Mutating a nanobody against the regulator YbaQ

The target is the putative HTH-type transcriptional regulator YbaQ from Gammaproteobacteria.

Target sequence: MTRIRTRKPAHPGVVFKADVLDPLGLSVTAAAKAMGVSRKHLSLFVNGHASCSKDLALRIAKASGTSVASWLTMQSRYDVWEAEHSDNSRFASVQSLVEVAHV

Starting nanobody, numbered sequentially rather than by an antibody scheme: QVQLQESGGGLVQAGGSLRLSCAASGSFFYILSAGWYRQAPGKQRELVAHSIGSHYTDYADSVKGRFTISRDNAKNTVYLQMNSLKPEDTAVYYCNAQVYDGGLRLHNYWGQGTQVTVSS

Here is the predicted structure of the unmutated complex.
């Protein structure tokens, strides 16, 4: 049975925009300046097009008073869901290491 | 200043359900994050459920699929729906919240705790 009923986890950038920036009335431009990141990078992040790196997680945690672990966990859950629900045909040539070892 | 008040604890038979509430009162702007922790006698306090805003939740492995954290921003209340309760869930449950005040300062608050007892 597929994982069709598993809800896609929110991208950490979407959470950051919806649950931190928007309630505080902060623009992406203002937040990027405060966090010391480029506006372009932060814009990609909040739109779900850039990952939450360790560096970005540390900056968000400091800026919002949240834990770094929460942001990295969000990214990890998003990545796992994407990996399990994406077309992975480009990896079709990847061989089983157990089978390679038994050749 | 913000105060957190837990309610909804009590005695319940194994397999039963309880809903804990954590009402936030006082002068504040926004509840950023909230969580439920529990402490059984002789054990360390452990995280049970945690949320950031309305879009991120996380659970201890021991309660996944049985417990659900939620919030009602209109009532400034955070909930923990506890289903399929087991004797191992017996503990004092504490609400924790990180709250922005009107000055954009983040403050951390704890409730006083509510006892949950699950009989076999």
């Amino acid at each position: 049975m597929t994982r069709i009923r598993t809800r896609k986890p929110a991208h950490p950038g979407v959470v950051f925009k919806a649950d931190v920036l928007d309630p505080l009335g902060l623009s992406v431009t203002a937040a990027a300046k405060a966090m010391g990141v480029s506006r372009k990078h932060l814009s990609l992040f909040v739109n779900g097009h850039a990952s939450c790196s360790k560096d970005l997680a540390l900056r968000i945690a400091k800026a919002s008073g949240t834990s770094v672990a929460s942001w990295l966990t969000m990214q990890s859950r998003y990545d796992v869901w994407e990996a399990e629900h994406s077309d992975n045909s480009r990896f079709a040539s990847v061989q089983s290491l157990v089978e390679v070892a038994h050749v | 200043q913000v105060q957190l008040q837990e309610s909804g604890g009590g005695l319940v038979q194994a397999g039963g359900s309880l809903r804990l509430s954590c009402a936030a009162s006082g002068s504040f702007f926004y509840i950023l994050s909230a969580g439920w922790y529990r402490q059984a006698p002789g054990k360390q306090r452990e995280l049970v459920a945690h949320s950031i805003g309305s879009h991120y939740t996380d659970y201890a492995d021991s309660v996944k699929g049985r417990f659900t954290i939620s919030r009602d921003n209109a009532k400034n209340t955070v909930y923990l729906q506890m289903n399929s309760l087991k004797p191992e869930d017996t503990a004092v449950y504490y609400c924790n919240a990180q709250v922005y005040d009107g000055g954009l300062r983040l403050h951390n608050y704890w409730g006083q705790g509510t006892q949950v007892t699950v009989s076999s």

All structures and outcomes here are computed predictions, not measurements.

Problem. Could valine in place of the binder's Tyr30, with leucine in place of Ile52, boost affinity for the target?

Solution. No, predicted binding falls sharply. Tyr30, in CDR1, hydrogen-bonds to the backbone of target Asp19 and rests against that residue and Pro23. Ile52, in CDR2, lies against target Trp71 and Met74. The mutant cannot be placed reliably on the target, and neither mutation can be blamed alone. The starting design remains the incumbent, the best so far.

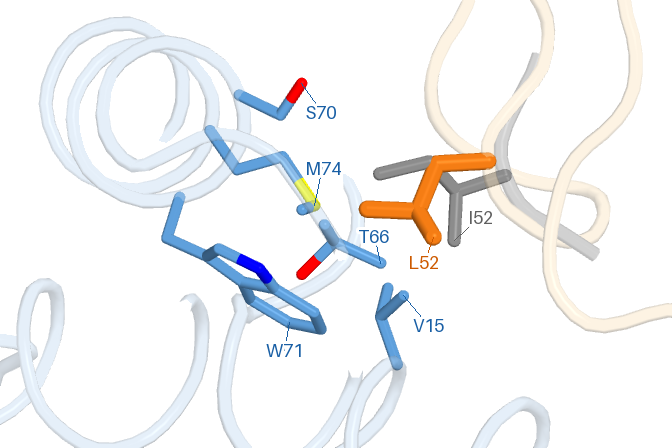
Leucine in place of Ile52 near target Trp71 and Met74, with the old side chain gray, the new one orange and target residues blue. Dashes in these pictures mark polar contacts in a single prediction; the description keeps to bonds found in a majority of the models.

Problem. Does the mutant with phenylalanine in place of the binder's Tyr30 enhance binding?

Solution. No, it is predicted to reduce binding. Phenylalanine keeps the ring but lacks the hydroxyl that bonds to the backbone of target Asp19. That bond probably matters, although the mutant has no trustworthy pose to inspect.

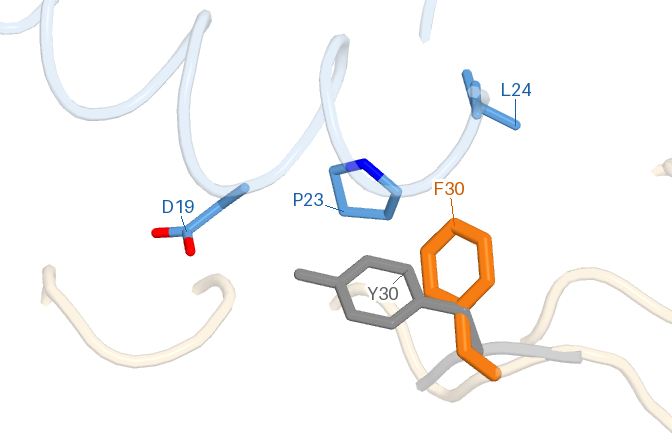
Phenylalanine in place of Tyr30, beside target Asp19, Pro23 and Leu24.

Problem. Would isoleucine in place of the binder's Asp58 help or hurt the interaction?

Solution. Hurt, and badly, the prediction says. This CDR2 aspartate forms a salt bridge with target Arg77, and a hydrocarbon side chain offers arginine no opposite charge. Losing the pair is a likely cause, though no dependable pose emerges.

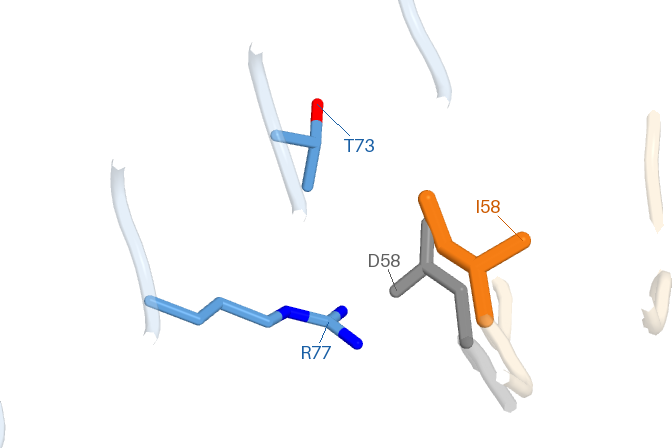
Isoleucine in place of Asp58, beside target Thr73 and Arg77.

Problem. Does phenylalanine in place of the binder's Tyr56, with lysine in place of Arg105, confer improved recognition?

Solution. Yes, predicted recognition improves, and this mutant becomes the incumbent. Either ring at position 56, in CDR2, sits against target Ser70, Thr73 and Met74, while neither residue at 105, in CDR3, makes lasting contact. A less polar ring may suit the neighboring methionine, but the unchanged contacts do not show which mutation helps.

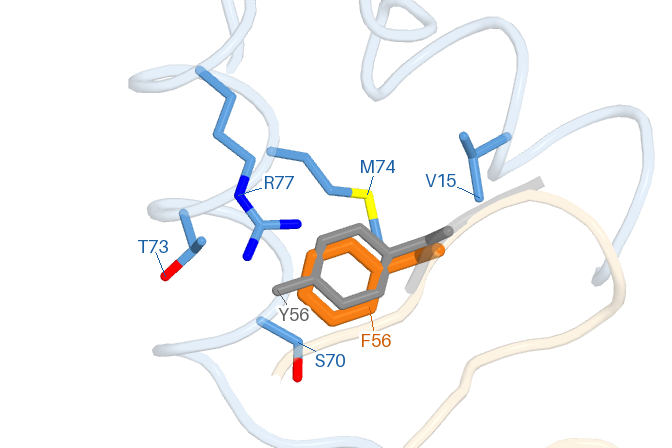
Phenylalanine in place of Tyr56, beside target Ser70, Thr73 and Met74.

Problem. Does glycine in place of the binder's Leu106, with tyrosine in place of His107, loosen its hold on the target?

Solution. No, the modelled hold is about the same, and the incumbent stays. In CDR3, position 106 gives up its contact with target Gly65, and 107 has no steady partner before or after. Meanwhile the binder's Gln98 settles against Gly65, and both Gln98 and Tyr100 gain hydrogen bonds to the backbone of target Ser64, perhaps offsetting the loss.

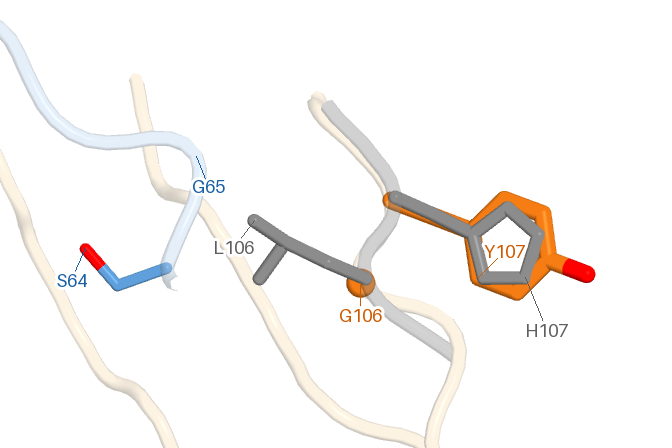
Glycine in place of Leu106 and tyrosine in place of His107, with target Ser64 and Gly65.

Problem. Could phenylalanine in place of both Tyr30 and Tyr100 boost the binder's affinity?

Solution. No, binding is expected to weaken. Phe30 touches target Pro23 and Leu24 but makes no bond to Asp19. Position 100, in CDR3, keeps its contact with Leu24. Elsewhere, the binder's Leu32 gains target Val20, and its Leu106 trades target Gly65 for Ser64. Since Phe30 alone also does worse, its missing hydroxyl is the leading suspect.

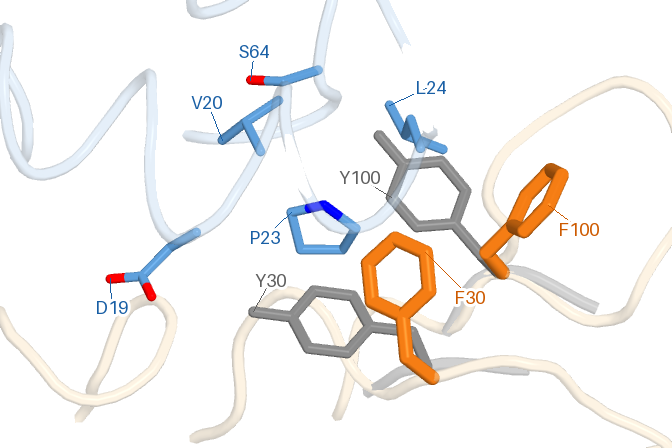
Phenylalanine in place of Tyr30 and Tyr100, with target Asp19, Pro23, Leu24 and Ser64.

Problem. Does the mutant with lysine in place of the binder's Gly53 and histidine in place of Gln98 enhance binding?

Solution. No, computed binding drops greatly, with no reliable pose. Gly53, in CDR2, only grazes target Asp19, while Gln98, in CDR3, hydrogen-bonds to the backbone of target Gly65. Lysine may crowd the loop despite the attractive charge nearby, or histidine may miss glutamine's bond; this mutant cannot separate the two.

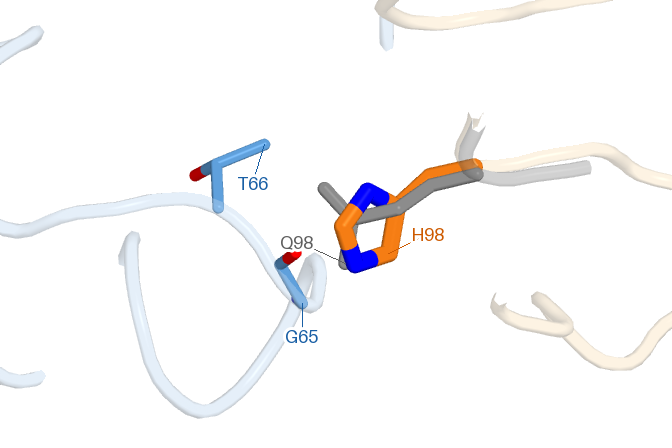
Histidine in place of Gln98, beside target Gly65 and Thr66.

Problem. Would tyrosine in place of the binder's Leu32, with threonine in place of Asp58, help or hurt?

Solution. Hurt, by a wide predicted margin. Leu32, in CDR1, lies against target Ser64 and Thr66; the larger tyrosine meets Val20 and Leu24 and bonds to the Ser64 backbone. Thr58 loses the salt bridge, and the binder shifts. Its Tyr30 and Phe56 find new contacts, but Tyr30 leaves target Asp19 and Ile52 leaves target Trp71. The gains apparently cannot repay the losses.

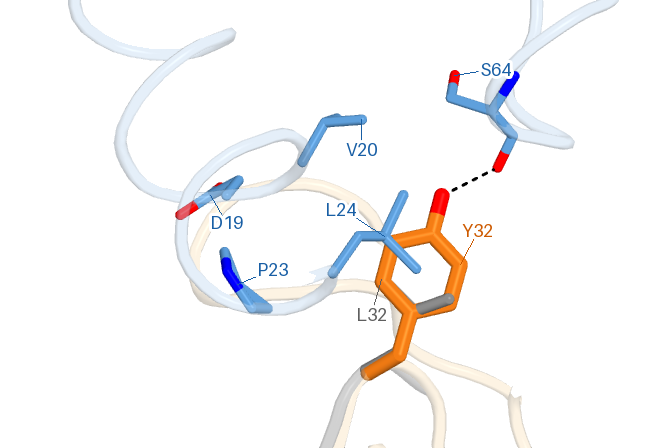
Tyrosine in place of Leu32 near target Val20, Leu24 and Ser64, with the old binder laid onto the new pose.

Problem. Does methionine in place of the binder's Ile31, with serine in place of Gly102, improve recognition?

Solution. Yes, modelled recognition improves, and both mutations join the incumbent. Neither position, in CDR1 and CDR3 respectively, steadily touches the target before or after. The binder's Tyr100, however, gains a hydrogen bond to the backbone of target Ser64. An indirect effect on loop shape is plausible, but the cause is uncertain.

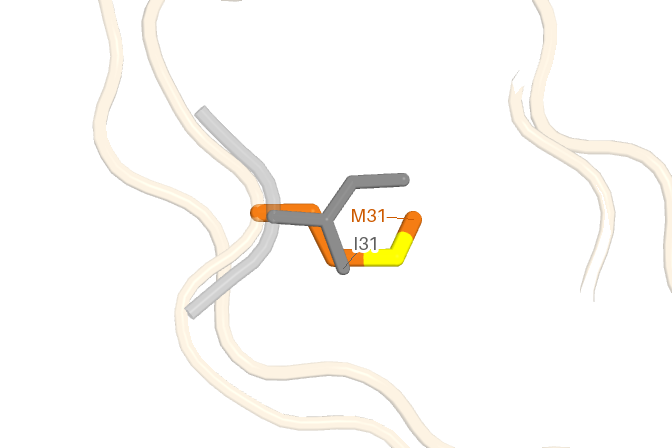
Methionine in place of Ile31, with no target residue close enough to draw.

Problem. Does tyrosine in place of the binder's Phe56, with aspartate in place of Asn108, weaken its hold?

Solution. Yes, the predicted hold is reduced. Tyr56 keeps target Ser70 and Met74 but loses Thr73, while position 108, in CDR3, has no steady contact either way. This fits a preference for phenylalanine at 56, although the added negative charge could also contribute.

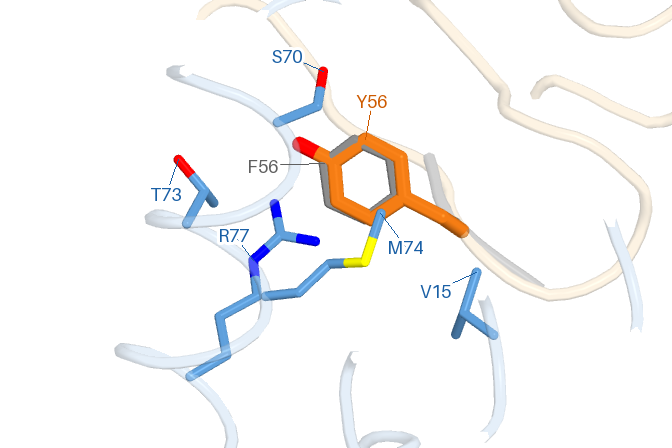
Tyrosine in place of Phe56, beside target Ser70, Thr73 and Met74.

Problem. Could tryptophan in place of the binder's Phe29, with valine in place of Tyr100, boost affinity?

Solution. No, predicted binding declines. Phe29, in CDR1, leans on target Leu24, whereas the bulkier tryptophan merely brushes Pro23. Val100 still reaches Leu24 but has no hydroxyl for target Ser64. The binder's Leu32 and Leu106 also lose target Thr66 and Gly65, so several small losses may add up.

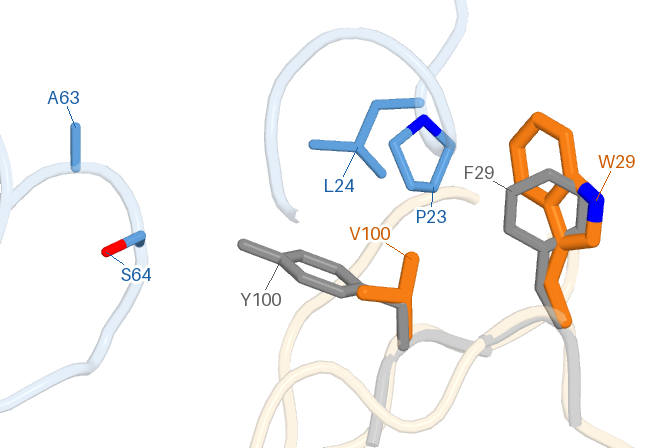
Valine in place of Tyr100 and tryptophan in place of Phe29, with target Pro23, Leu24 and Ser64.

Problem. Does the mutant with alanine in place of the binder's Tyr30 and phenylalanine in place of Tyr100 enhance binding?

Solution. No, it greatly reduces computed binding. Alanine loses target Asp19 and Pro23 and only skims Leu24. Phe100 touches target Ser64 without bonding to it and leaves Leu24. The binder's Leu32 trades target Thr66 for Leu24, and its Gln98 gains packing against target Gly65. Removing both ring and hydroxyl at 30 seems costlier than removing the hydroxyl alone.

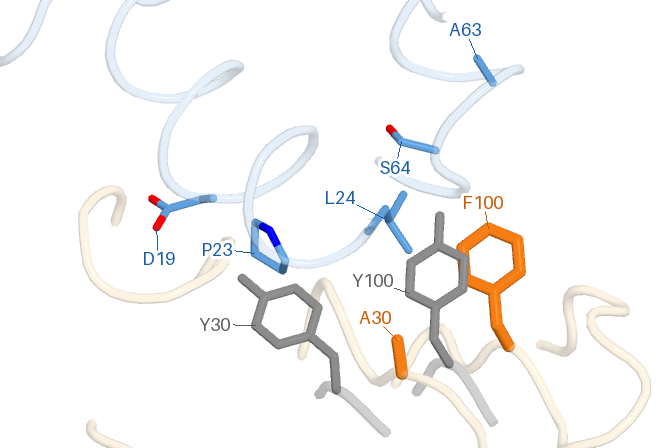
Phenylalanine in place of Tyr100 and alanine in place of Tyr30, with target Asp19, Pro23, Leu24 and Ser64.

Problem. Would tyrosine in place of the binder's Asp58 help or hurt?

Solution. Hurt, severely, in the prediction. The salt bridge gives way to glancing contact with target Thr73 and Arg77. An aromatic ring can stack against arginine, but here it appears a poor substitute for a negative charge.

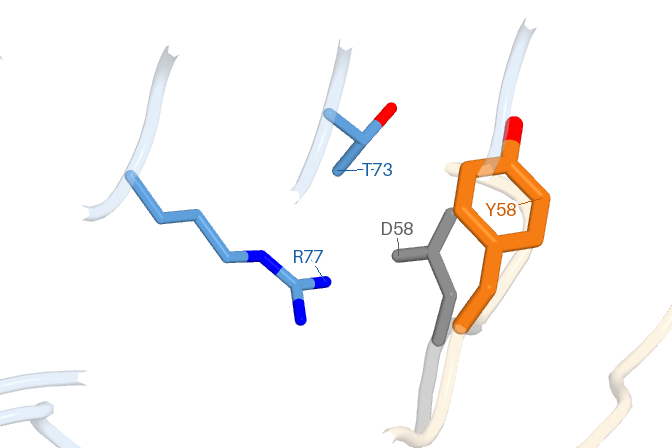
Tyrosine in place of Asp58, beside target Thr73 and Arg77.

Problem. Does isoleucine in place of the binder's Leu32 confer improved recognition?

Solution. Yes, predicted recognition improves, making this single mutant the incumbent. Leucine touches target Ser64 and Thr66; isoleucine keeps Thr66 and exchanges Ser64 for Val20. The side chains are the same size, but branching nearer the backbone seems to fit better against the hydrophobic valine.

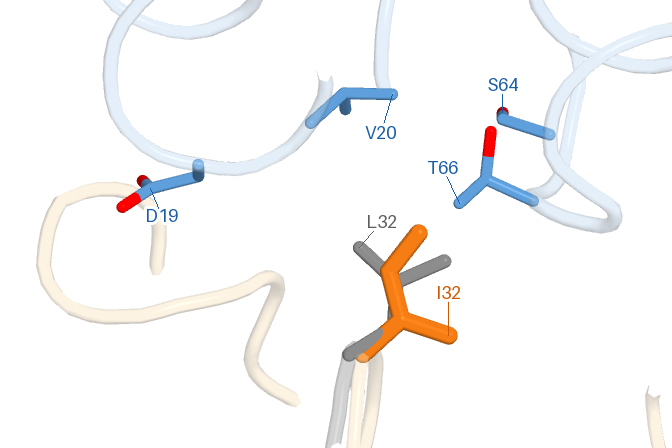
Isoleucine in place of Leu32, beside target Val20, Ser64 and Thr66.

Problem. Does glycine in place of the binder's Asp58, with phenylalanine in place of Tyr100, reduce its hold?

Solution. Yes, the computed hold weakens. Glycine scarcely reaches target Arg77, so the salt bridge is gone. Phe100 keeps target Leu24 but loses the bond to Ser64, which the binder's Ile32 now touches. Two polar interactions vanish together, though the earlier mutants at 58 point toward the salt bridge.

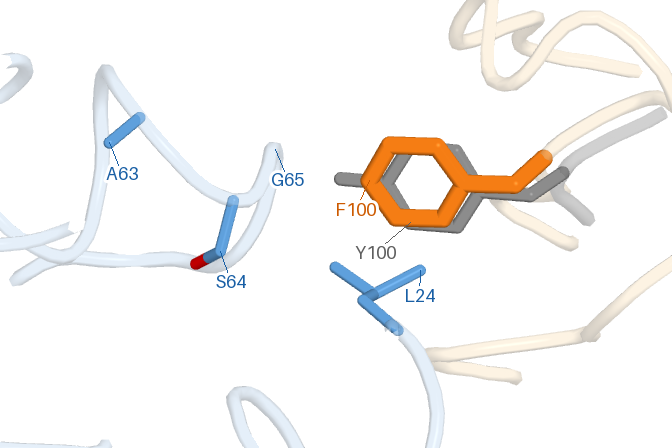
Phenylalanine in place of Tyr100, beside target Leu24 and Ser64.

Problem. Could phenylalanine in place of the binder's Tyr100, on its own, boost affinity?

Solution. No, predicted binding stays about level, and the incumbent keeps tyrosine. Again the ring stays on target Leu24, the bond to Ser64 disappears, and the binder's Ile32 picks up Ser64. That hydrogen bond therefore looks dispensable, which implicates Gly58 in the previous decline.

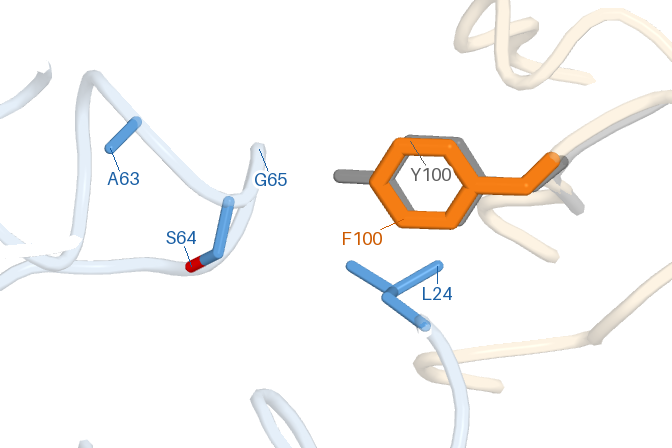
Phenylalanine in place of Tyr100, with target Leu24, Ala63, Ser64 and Gly65.

Problem. Does the mutant with phenylalanine in place of the binder's Ile52 enhance binding?

Solution. No, modelled binding is far weaker. In the incumbent, Ile52 meets target Thr66 and Trp71. Phenylalanine adds Val15 and Met74, and the binder's Ser54 gains a hydrogen bond to target Asp19. But in CDR1, Phe29 loses target Leu24, and Ile32 loses target Val20 and Thr66. The larger ring may gain its contacts by propping the neighboring loop away.

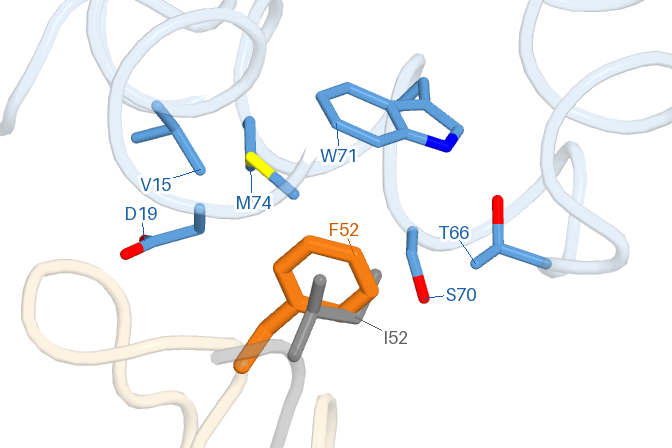
Phenylalanine in place of Ile52, among target Val15, Thr66, Trp71 and Met74.

Problem. Would leucine in place of the binder's Phe29, with arginine in place of Tyr30, help or hurt?

Solution. Hurt, with a large predicted loss. Leu29 lets go of target Leu24. Arg30 keeps target Pro23 but loses Asp19, forming no salt bridge despite the opposite charges. The binder's Ile32 loses target Thr66, and its Tyr100 loses the bond to target Ser64, although Leu106 gains contact there. CDR1 seems to rely on one or both aromatic residues.

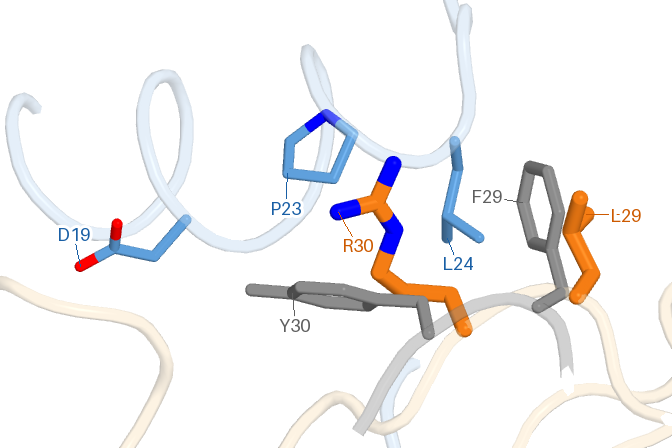
Arginine in place of Tyr30 and leucine in place of Phe29, with target Asp19, Pro23 and Leu24.

The best design overall carries methionine in place of Ile31, isoleucine in place of Leu32, phenylalanine in place of Tyr56, serine in place of Gly102 and lysine in place of Arg105. It is predicted to bind far better than the start, with a confidently modelled interface.

Final sequence: QVQLQESGGGLVQAGGSLRLSCAASGSFFYMISAGWYRQAPGKQRELVAHSIGSHFTDYADSVKGRFTISRDNAKNTVYLQMNSLKPEDTAVYYCNAQVYDSGLKLHNYWGQGTQVTVSS

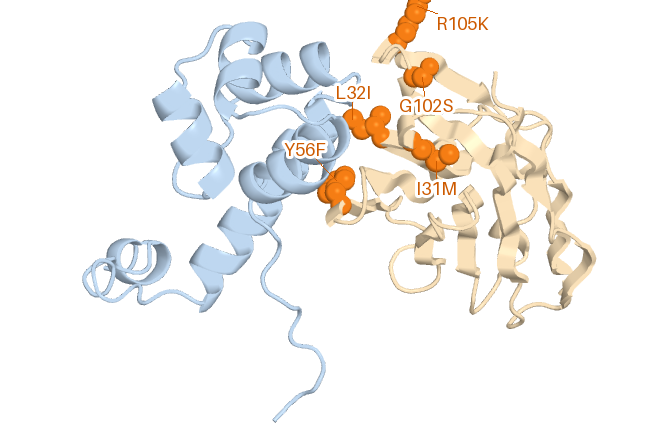
The whole final complex, with the target pale blue, the binder pale orange and side chains that differ from the start as orange spheres.

What, then, does this target want from a binder? The predictions most clearly favor aspartate at binder position 58, paired with target Arg77, and tyrosine at 30, offering a ring to target Pro23 and a hydroxyl to the Asp19 backbone. Every mutant replacing either fares worse. Further modelled hydrogen bonds, never tested separately, join the binder's Ser54 and His55 to target Asp19, His50 to target Ser70, Thr57 to target Arg77, and Gln98 to target Gly65.

Around these, the predictions favor closely fitted hydrophobic side chains: isoleucine at 32 against target Val20 and Thr66, and isoleucine at 52 against target Thr66 and Trp71. Phenylalanine also seems suitable at 29, against target Leu24, and at 56, against target Ser70, Thr73 and Met74, though that evidence comes from paired mutations. Position 100 accepts tyrosine or phenylalanine. The binder's Met31, Ser102 and Lys105 arrive in improved mutants, but their individual worth is unknown. The changes to avoid, by these predictions, are removing the charge at 58, stripping the hydroxyl or ring from 30, and adding bulk at 52 that gains local contacts at the expense of those in CDR1.